# Mutating an antibody Fv against a DUF2541 family protein

The target is a DUF2541 family protein from Rhodobacterales.

Target sequence: MTRLTFSALILALLLPASQAAAAEDRRCRFELAIYTQSQPRKIRRSVVIDAERHKARVRVTRSGSWGADRQTLSNGIDVITFDTATTRETLRIRPTGHAQWDIQYKRPPAAKDHVKGYAGRCGDWRRKK

Starting Fv, numbered sequentially along each chain: VH: DVQLQESGPGLVKPSQSLSLTCSVTGYSLYSLFSWNWIRQFPGNKLEWMGYISSDGETYYNPSLKNRVSITRDTSKNQFFLKLNSVTAEDTARYYCTRSIFQIDYWGQGTLVTVSA VL: DIVMTQSQKFMSTSVGDRVSITCKASQNILNDLAWYQQKPGQSPKLLIYSAGNRYTGVPDRFTGSGSGTDFTLTINNMKSEDLADYFCQQGLQEPYTFGAGTKLELK

Computed backbone of the complex, before any changes:
């Protein structure tokens, strides 16, 4: 005498594909740090931006990496924004490659003379392979 | 410190061209800043006219694009405004400025009156 | 074009007051909002950049707040030297545009 057990149907379709690989990247070099009191200083800040549609990842060489939102304005400016624990950061890249990186502090920095942004240039978007 | 100084004629006749010079000291025009012309009308309304970037690229307010040009002489660390076919409505105080995110330096401004 | 609206053309105030000046953008400008002060006979001067950051030399009684479309400049403990015109300006995209200004006056 045997009892057949029904296996529960497998509904293992739990997870949508959560992240597509970035479709393109862009390499930037920031050559000036802009301060609130002192004059700009020459720097070397290398950045790679991976992007697909409205999402991006900003990678700063020897520093860190952050998930970001991306939009393109009607005049062709790409705007990439992300938050850290203490700042909101906005990168604007013009069609000519000129790039401006703004730092908005969530609380006033202790030092009156602090970095408020960076200026540099980016190459063209490259399709990833 | 960075200083910007406007110069040029204070009186211009209608239909002629307005030409102004901005002399910059304490910073090079080769930098990544934008170099703007901004005017302030009687009644205090401010209008951005355009800028020239460090690479010599220009952007103009569409309301003025047919009449305005901005040029530079990097060897003299100067940039220039030309506004063609002026009318009395172009009477204003003209400022030259520096910006990268927001305007951090303004010249003193020079009053230009357009009258017959 | 992005229209910047300062709905208060004039504000009457007294020394020691807390004053709030508003600015509204016709579309989202993120944090790309500056405030300028212009005293009679002077050029405008930068007070606040990136919506909430004080520029060099600006007293801490000036604070900026807001993001997106709605922005406020607040002056705590108003002083007679703060009687001026105040302008907001968006710098997100060309053409850059200014509010019409707010003039602070003594009562």
């Amino acid at each position: 005498m045997t009892r057949l057990t029904f296996s529960a149907l497998i509904l293992a379709l739990l997870l949508p594909a959560s992240q597509a690989a970035a479709a393109e990247d862009r390499r930037c070099r920031f050559e000036l740090a802009i301060y609130t009191q002192s004059q700009p200083r020459k720097i070397r800040r290398s950045v790679v931006i991976d992007a697909e549609r409205h999402k991006a990842r900003v990678r700063v060489t020897r520093s860190g990496s952050w998930g970001a939102d991306r939009q393109t304005l009607s005049n062709g400016i790409d705007v990439i924004t992300f938050d850290t624990a203490t700042t909101r950061e906005t990168l604007r890249i013009r069609p000519t490659g000129h790039a401006q990186w703004d730092i908005q502090y969530k609380r006033p920095p202790a030092a009156k003379d602090h970095v408020k942004g960076y200026a540099g240039r980016c190459g063209d978007w490259r399709r990833k392979k | 410190d960075v200083q910007l100084q406007e110069s040029g004629p204070g009186l211009v006749k209608p239909s002629q061209s307005l030409s102004l010079t901005c002399s910059v000291t304490g910073y090079s025009l080769y930098s990544l800043f934008s170099w703007n012309w901004i005017r302030q009308f009687p009644g205090n309304k401010l209008e951005w006219m355009g800028y020239i970037s460090s690479d010599g690229e220009t952007y103009y307010n569409p309301s003025l694009k047919n009449r305005v040009s901005i040029t530079r002489d990097t060897s003299k660390n100067q940039f220039f405004l030309k506004l063609n076919s002026v009318t009395a409505e172009d009477t204003a105080r003209y400022y030259c400025t520096r910006s990268i995110f927001q305007i951090d330096y303004w010249g003193q401004g020079t009053l230009v009156t357009v009258s017959a | 074009d992005i229209v910047m609206t300062q709905s208060q053309k004039f504000m009457s105030t007294s020394v020691g007051d807390r004053v709030s000046i508003t600015c509204k953008a016709s579309q989202n400008i993120l944090n790309d909002l500056a405030w300028y002060q212009q005293k009679p006979g002077q050029s405008p001067k930068l007070l606040i950049y990136s919506a909430g950051n004080r520029y060099t030399g600006v007293p801490d009684r000036f604070t900026g707040s807001g993001s997106g479309t709605d922005f406020t400049l607040t002056i705590n403990n108003m002083k007679s030297e703060d009687l001026a015109d105040y302008f907001c300006q968006q710098g997100l995209q060309e053409p850059y545009t200014f509010g019409a200004g707010t003039k602070l006056e003594l009562k």

However plausible, all structures and binding effects here are computed, not measured.

## Light-chain Ser50His, Asn53Tyr and Leu92Asp

Ser50 hydrogen-bonds to target Asp102 and Gln104, Asn53 grazes target residues 103–105, and Leu92 rests on target Leu73. The predicted verdict is greatly reduced binding, so the starting design remains the template. No reliable complex emerges, though lost hydrogen bonds or a charge beside Leu73 could be responsible.

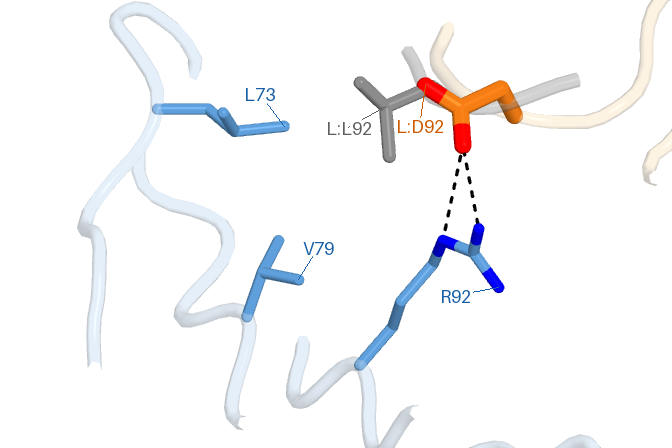
Light-chain Leu92Asp with target Leu73, Val79 and Arg92, showing the old side chain in gray, the new in orange and the target in blue. Throughout, dashed lines are the polar contacts of just the one model drawn; only those that persist from model to model count as bonds in the text.

## Heavy-chain Ser99Glu and Phe101Leu, light-chain Asn31Tyr

Ser99 has no lasting contact, Phe101 lies against target Ile34, Gln100, Trp101, Asp102 and Gly117, and Asn31 hydrogen-bonds to target Asp102 and Gln104. The model says these mutations strengthen the interface, and the variant becomes the template.

Leu101 keeps target Ile34, Gln100 and Gly117 and adds Lys116, while Glu99 skims Gln100. Tyr31 covers target Arg88 and Gln104. Its ring may suit their long side chains, but no mutation can be credited alone.

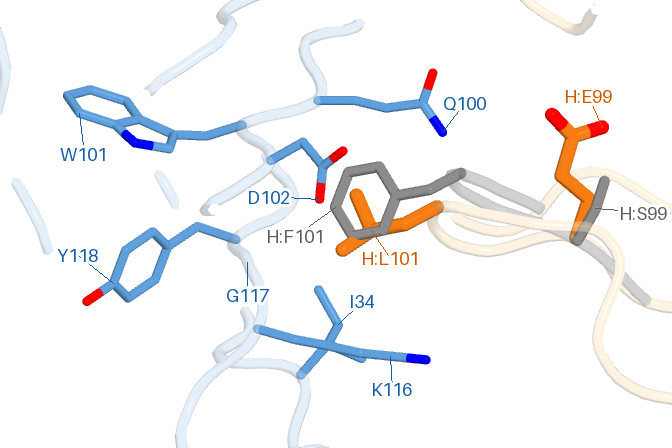
Heavy-chain Phe101Leu and Ser99Glu with target Ile34, Gln100, Lys116 and Gly117.

## Heavy-chain Tyr51Ile

Tyr51 only brushes target Arg94. For this variant, predicted binding strength shrinks, and Tyr51 stays. Isoleucine makes no lasting contact, and heavy-chain Asp55 loses its hydrogen bond to target His98, suggesting that tyrosine helps position the neighboring loop.

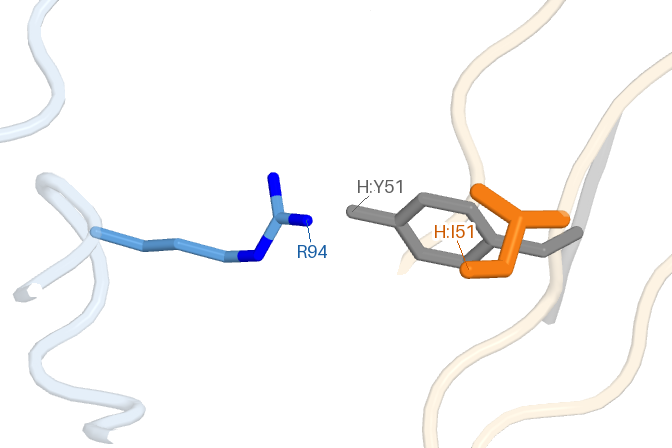
Heavy-chain Tyr51Ile with target Arg94.

## Light-chain Thr56Ser

Thr56 hydrogen-bonds to the backbone of target Thr36. The computed binding call is essentially unchanged, and the template stands. Serine only grazes target Thr36 and Gln37, so this peripheral bond probably contributes little.

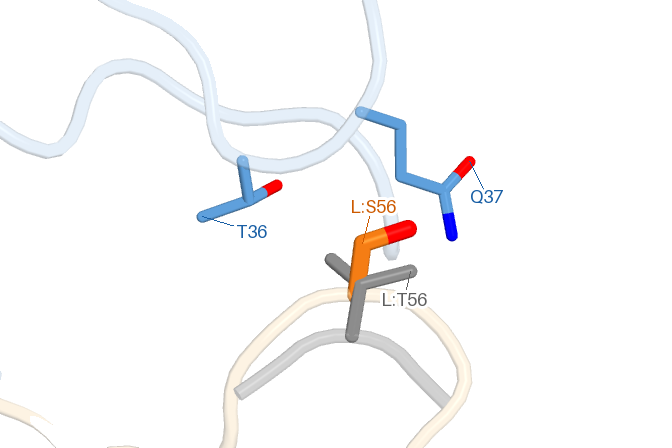
Light-chain Thr56Ser with target Thr36 and Gln37.

## Heavy-chain Ser34Phe

Ser34 makes no persistent target contact. In the model, Ser34Phe seems favorable to binding, and it joins the template. The ring settles against target Arg94 and His98, both with flat groups that suit aromatic partners. This lone mutation likely fills space that serine leaves empty.

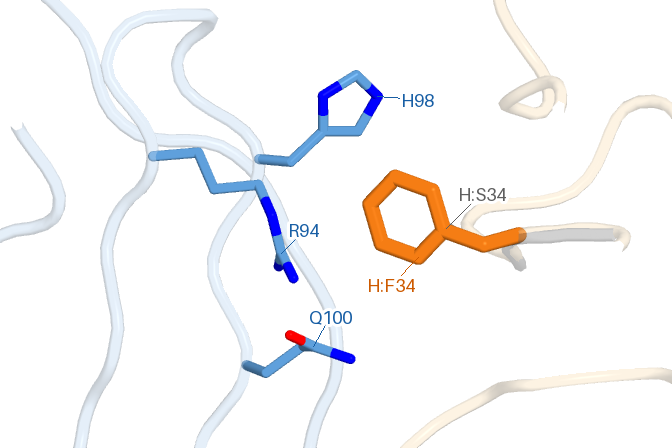
Heavy-chain Ser34Phe with target Arg94, His98 and Gln100.

## Light-chain Leu30Ile and Gly52Asn

Leu30 lightly contacts target Gln71 and Val79, and Gly52 skims target Gln104. The predicted verdict is improved binding, and both mutations carry forward.

Asn52 leans on target Gln104, while Ile30 extends its faint contacts to Thr81, Arg88 and Thr90. Light-chain Tyr31 gains hydrogen bonds to the target's Arg88 backbone and to Thr90, so some benefit may come from seating this neighbor better.

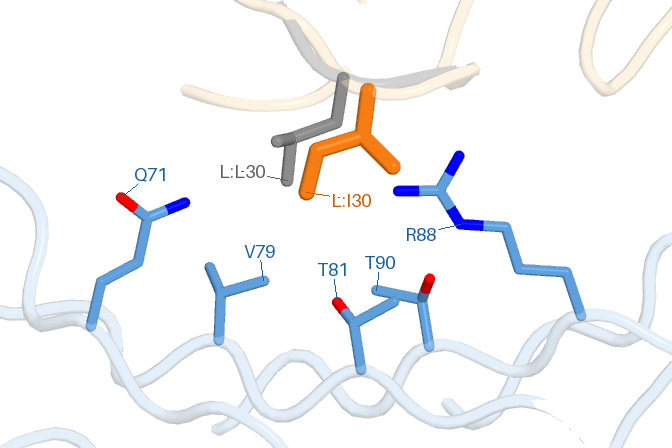
Light-chain Leu30Ile with target Val79, Thr81, Arg88 and Thr90.

## Heavy-chain Tyr51Phe and Glu57Arg, light-chain Ile30Gln

Tyr51 now hydrogen-bonds to target Arg94, Glu57 rests on target Thr96, and Ile30 sits loosely near target Thr81. The model says this combination greatly weakens the interface, and it is dropped.

Phe51 lacks the hydroxyl that binds target Arg94. Gln30 bonds to target Gln71, but light-chain Tyr31 loses its bonds to Arg88 and Thr90. Arg57 still meets target Thr96, bringing positive charge to an arginine-rich face. Any of these could hurt.

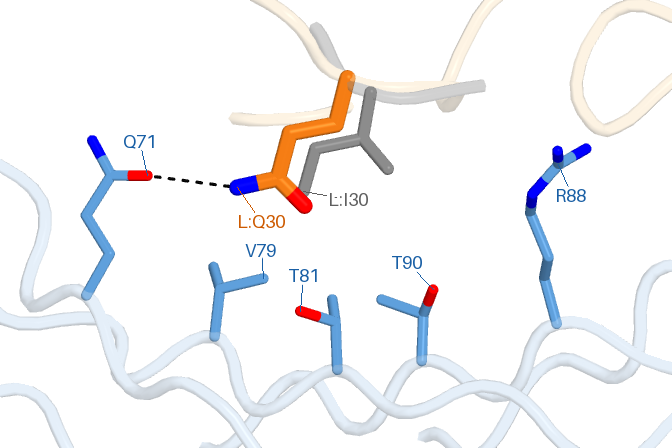
Light-chain Ile30Gln with target Gln71, Arg88 and Thr90.

## Light-chain Gly91Asn

Gly91 hydrogen-bonds through its backbone to target Arg92. For the Gly91Asn variant, predicted binding strength persists, and the template keeps glycine. The bond survives, presumably because it needs no particular side chain, and asparagine adds no contact.

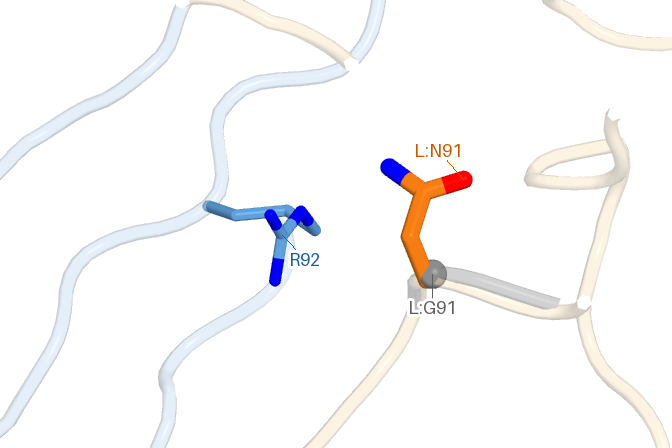
Light-chain Gly91Asn with target Arg92.

## Heavy-chain Phe34Tyr, light-chain Ser50Pro and Gly91Met

Phe34 contacts target Arg94, His98 and Gln100, Ser50 bonds to target Asp102 and Gln104, and Gly91 bonds to target Arg92. Computed binding is much weaker, so the template stands.

Tyr34 adds hydrogen bonds to target Arg94 and His98, and Met91 keeps the backbone bond. However, Pro50 forfeits serine's bonds, heavy-chain Ile100 loses its backbone bond to target Gln100, and light-chain Asp32 comes close to the like-charged target Asp102. These costs apparently outweigh the gains.

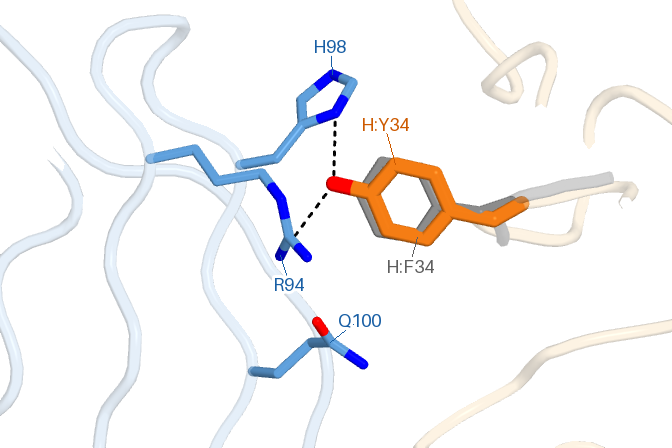
Heavy-chain Phe34Tyr with target Arg94, His98 and Gln100.

## Heavy-chain Asp55Trp, light-chain Leu92Glu

Asp55 hydrogen-bonds to target His98 and forms a salt bridge with Arg121, while Leu92 contacts target Leu73 and Arg92. The pair seems highly unfavorable to predicted binding and is discarded. The model finds no dependable arrangement. Tryptophan cannot form the salt bridge, and an acid again faces hydrophobic Leu73, so either may be at fault.

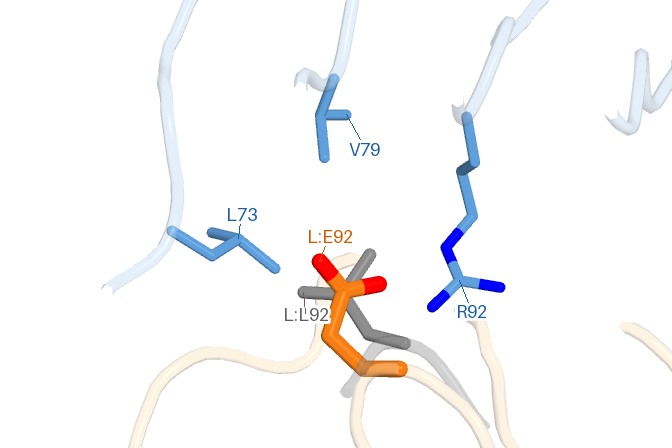
Light-chain Leu92Glu with target Leu73, Val79 and Arg92.

## Heavy-chain Ser54Tyr and Glu57Asp, light-chain Asp32Leu

Ser54 hydrogen-bonds to target Arg121, Glu57 touches target Thr96, and Asp32 forms a salt bridge with target Arg92. The predicted verdict is improved binding, giving a new template.

Tyr54 and Asp57 both nestle against target His98, and light-chain Leu32 spans target Arg92 and Asp102. Heavy-chain Gln102 gains a bond to target Lys116. Leucine gives up a salt bridge, but it may fit better between opposite charges, since aspartate attracts one and repels the other.

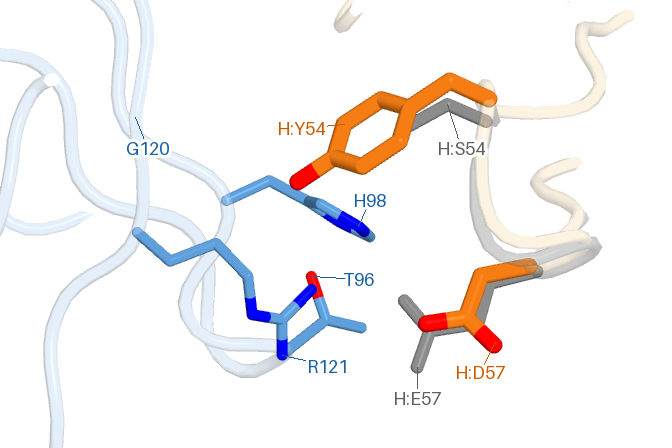
Heavy-chain Ser54Tyr and Glu57Asp with target Thr96, His98 and Arg121.

## Heavy-chain Asp55His and Leu101Trp, light-chain Asn52Met

Asp55 engages target His98 and Arg121, Leu101 lies between target Ile34, Gln100, Lys116 and Gly117, and Asn52 meets target Gln104. The model says these mutations severely weaken the interface, and none is kept.

Trp101 reaches more of the target, including Trp101 and Tyr118, and Met52 extends to target Lys106. His55, however, loses the hydrogen bond and salt bridge. That loss is a plausible cause, though tryptophan's bulk may also matter.

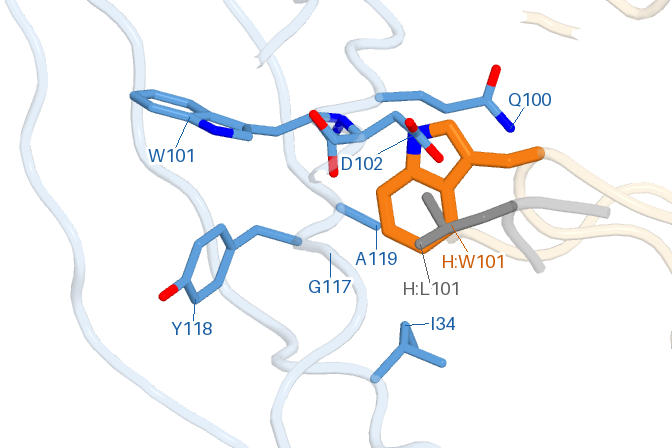
Heavy-chain Leu101Trp with target Ile34, Gln100, Trp101 and Tyr118.

## Heavy-chain Asp57Tyr and Gln102Arg, light-chain Leu32Phe

Asp57 touches target His98, Gln102 bonds to target Lys116, and Leu32 covers target Arg92 and Asp102. Predicted binding strength holds roughly steady, and the template is retained.

Tyr57 bonds to target Arg121, Arg102 forms a salt bridge with target Asp102, and Phe32 additionally reaches target Thr90. Meanwhile, light-chain Tyr31 loses its bonds to the target backbone at Arg88 and Thr90, perhaps cancelling the gains.

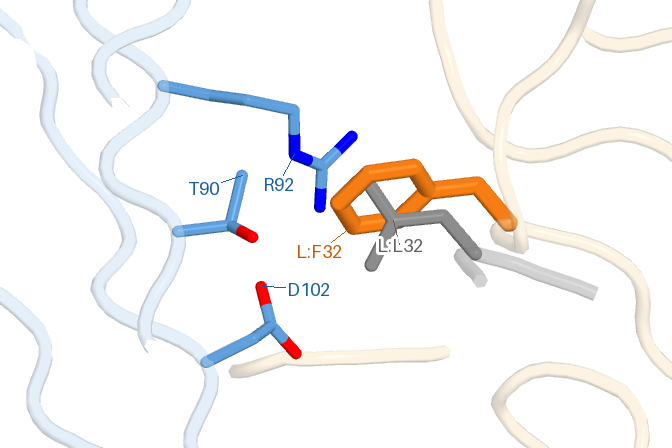
Light-chain Leu32Phe with target Thr90, Arg92 and Asp102.

## Heavy-chain Asp55Glu, light-chain Ile30Asp and Leu32Val

Asp55 binds target His98 and Arg121, Ile30 rests on target Thr81, and Leu32 contacts target Arg92 and Asp102. The computed call is weakened binding, so the variant is set aside.

Glu55 preserves the polar bonds, and Asp30 pairs with target Arg88 and Thr90. But Val32 appears too short to reach the target, and heavy-chain Tyr54 leaves target His98. The lost packing probably outweighs the new salt bridge.

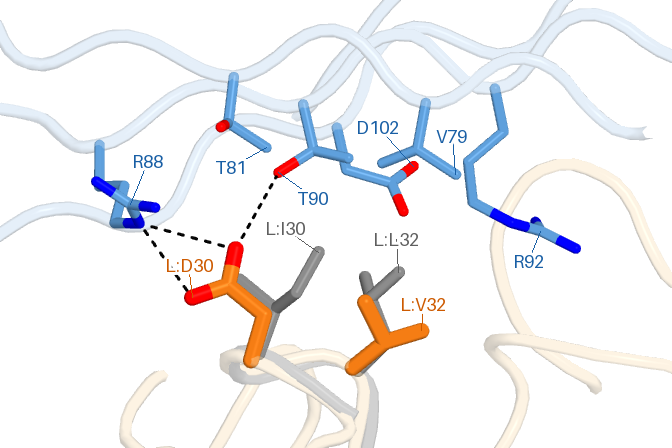
Light-chain Ile30Asp and Leu32Val with target Arg88, Thr90, Arg92 and Asp102.

## Light-chain Tyr49Leu, Leu92Gln and Glu94Asp

Tyr49 lies against target Lys116, Leu92 contacts target Leu73 and Arg92, and Glu94 bonds to target Asn75 and Arg94. These mutations seem inconsequential for predicted binding and are not adopted.

Each replacement preserves its predecessor's contacts, which likely explains the tolerance. Asp94 adds a salt bridge to target Arg92, while heavy-chain Gln102 loses its bond to target Lys116.

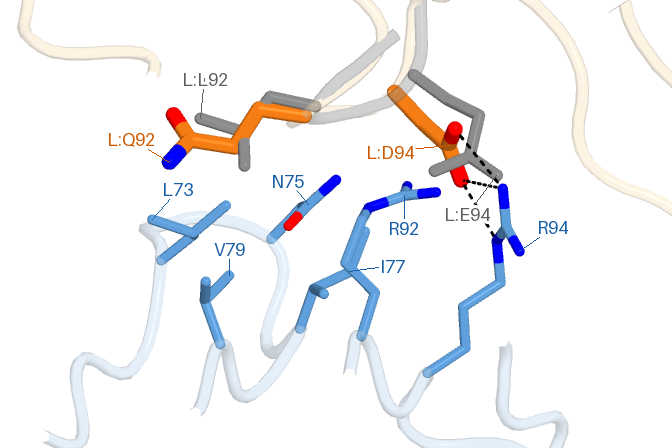
Light-chain Leu92Gln and Glu94Asp with target Leu73, Asn75, Arg92 and Arg94.

## The resulting design

The best design carries heavy-chain Ser34Phe, Ser54Tyr, Glu57Asp, Ser99Glu and Phe101Leu, with light-chain Leu30Ile, Asn31Tyr, Asp32Leu and Gly52Asn. Its interface is confidently modelled, and it is predicted to bind far better than the start.

Final sequence: VH: DVQLQESGPGLVKPSQSLSLTCSVTGYSLYSLFFWNWIRQFPGNKLEWMGYISYDGDTYYNPSLKNRVSITRDTSKNQFFLKLNSVTAEDTARYYCTREILQIDYWGQGTLVTVSA VL: DIVMTQSQKFMSTSVGDRVSITCKASQNIIYLLAWYQQKPGQSPKLLIYSANNRYTGVPDRFTGSGSGTDFTLTINNMKSEDLADYFCQQGLQEPYTFGAGTKLELK

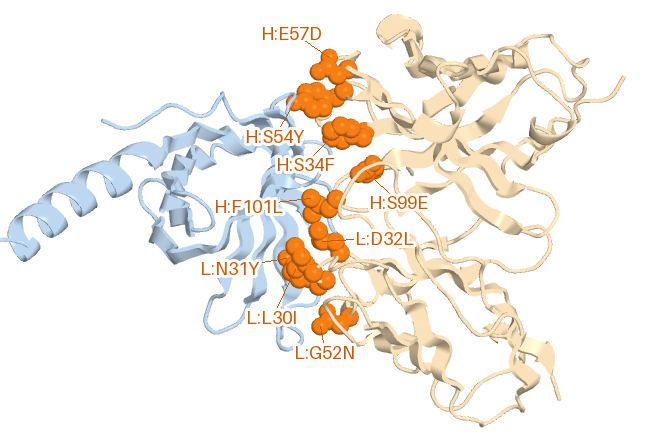
The final complex, with the target pale blue, the binder pale orange and mutated side chains as orange spheres.

## What this target wants

The predictions favor covering the target's exposed strands with aromatic and aliphatic side chains while preserving polar anchors. In the heavy chain, the clearest evidence supports Phe34 against target Arg94 and His98, with Tyr51 nearby. Grouped mutations also favor Tyr54 beside target His98, Asp55 paired with target Arg121, and Leu101 against target Ile34.

In the light chain, the predictions favor Ile30 beside a Tyr31 that bonds to target Arg88 and Thr90, a hydrophobic residue at 32 long enough to reach target Arg92, and Ser50 and Asn52 at target Gln104. An uncharged residue at 92 suits target Leu73, and either acid at 94 pairs with target Arg94.

Although the evidence comes from combinations, the predictions argue against removing the heavy-chain acid at 55, replacing light-chain Ser50 or placing an acid at light-chain 92. Extra bonds do not reliably improve predicted binding when existing contacts are lost.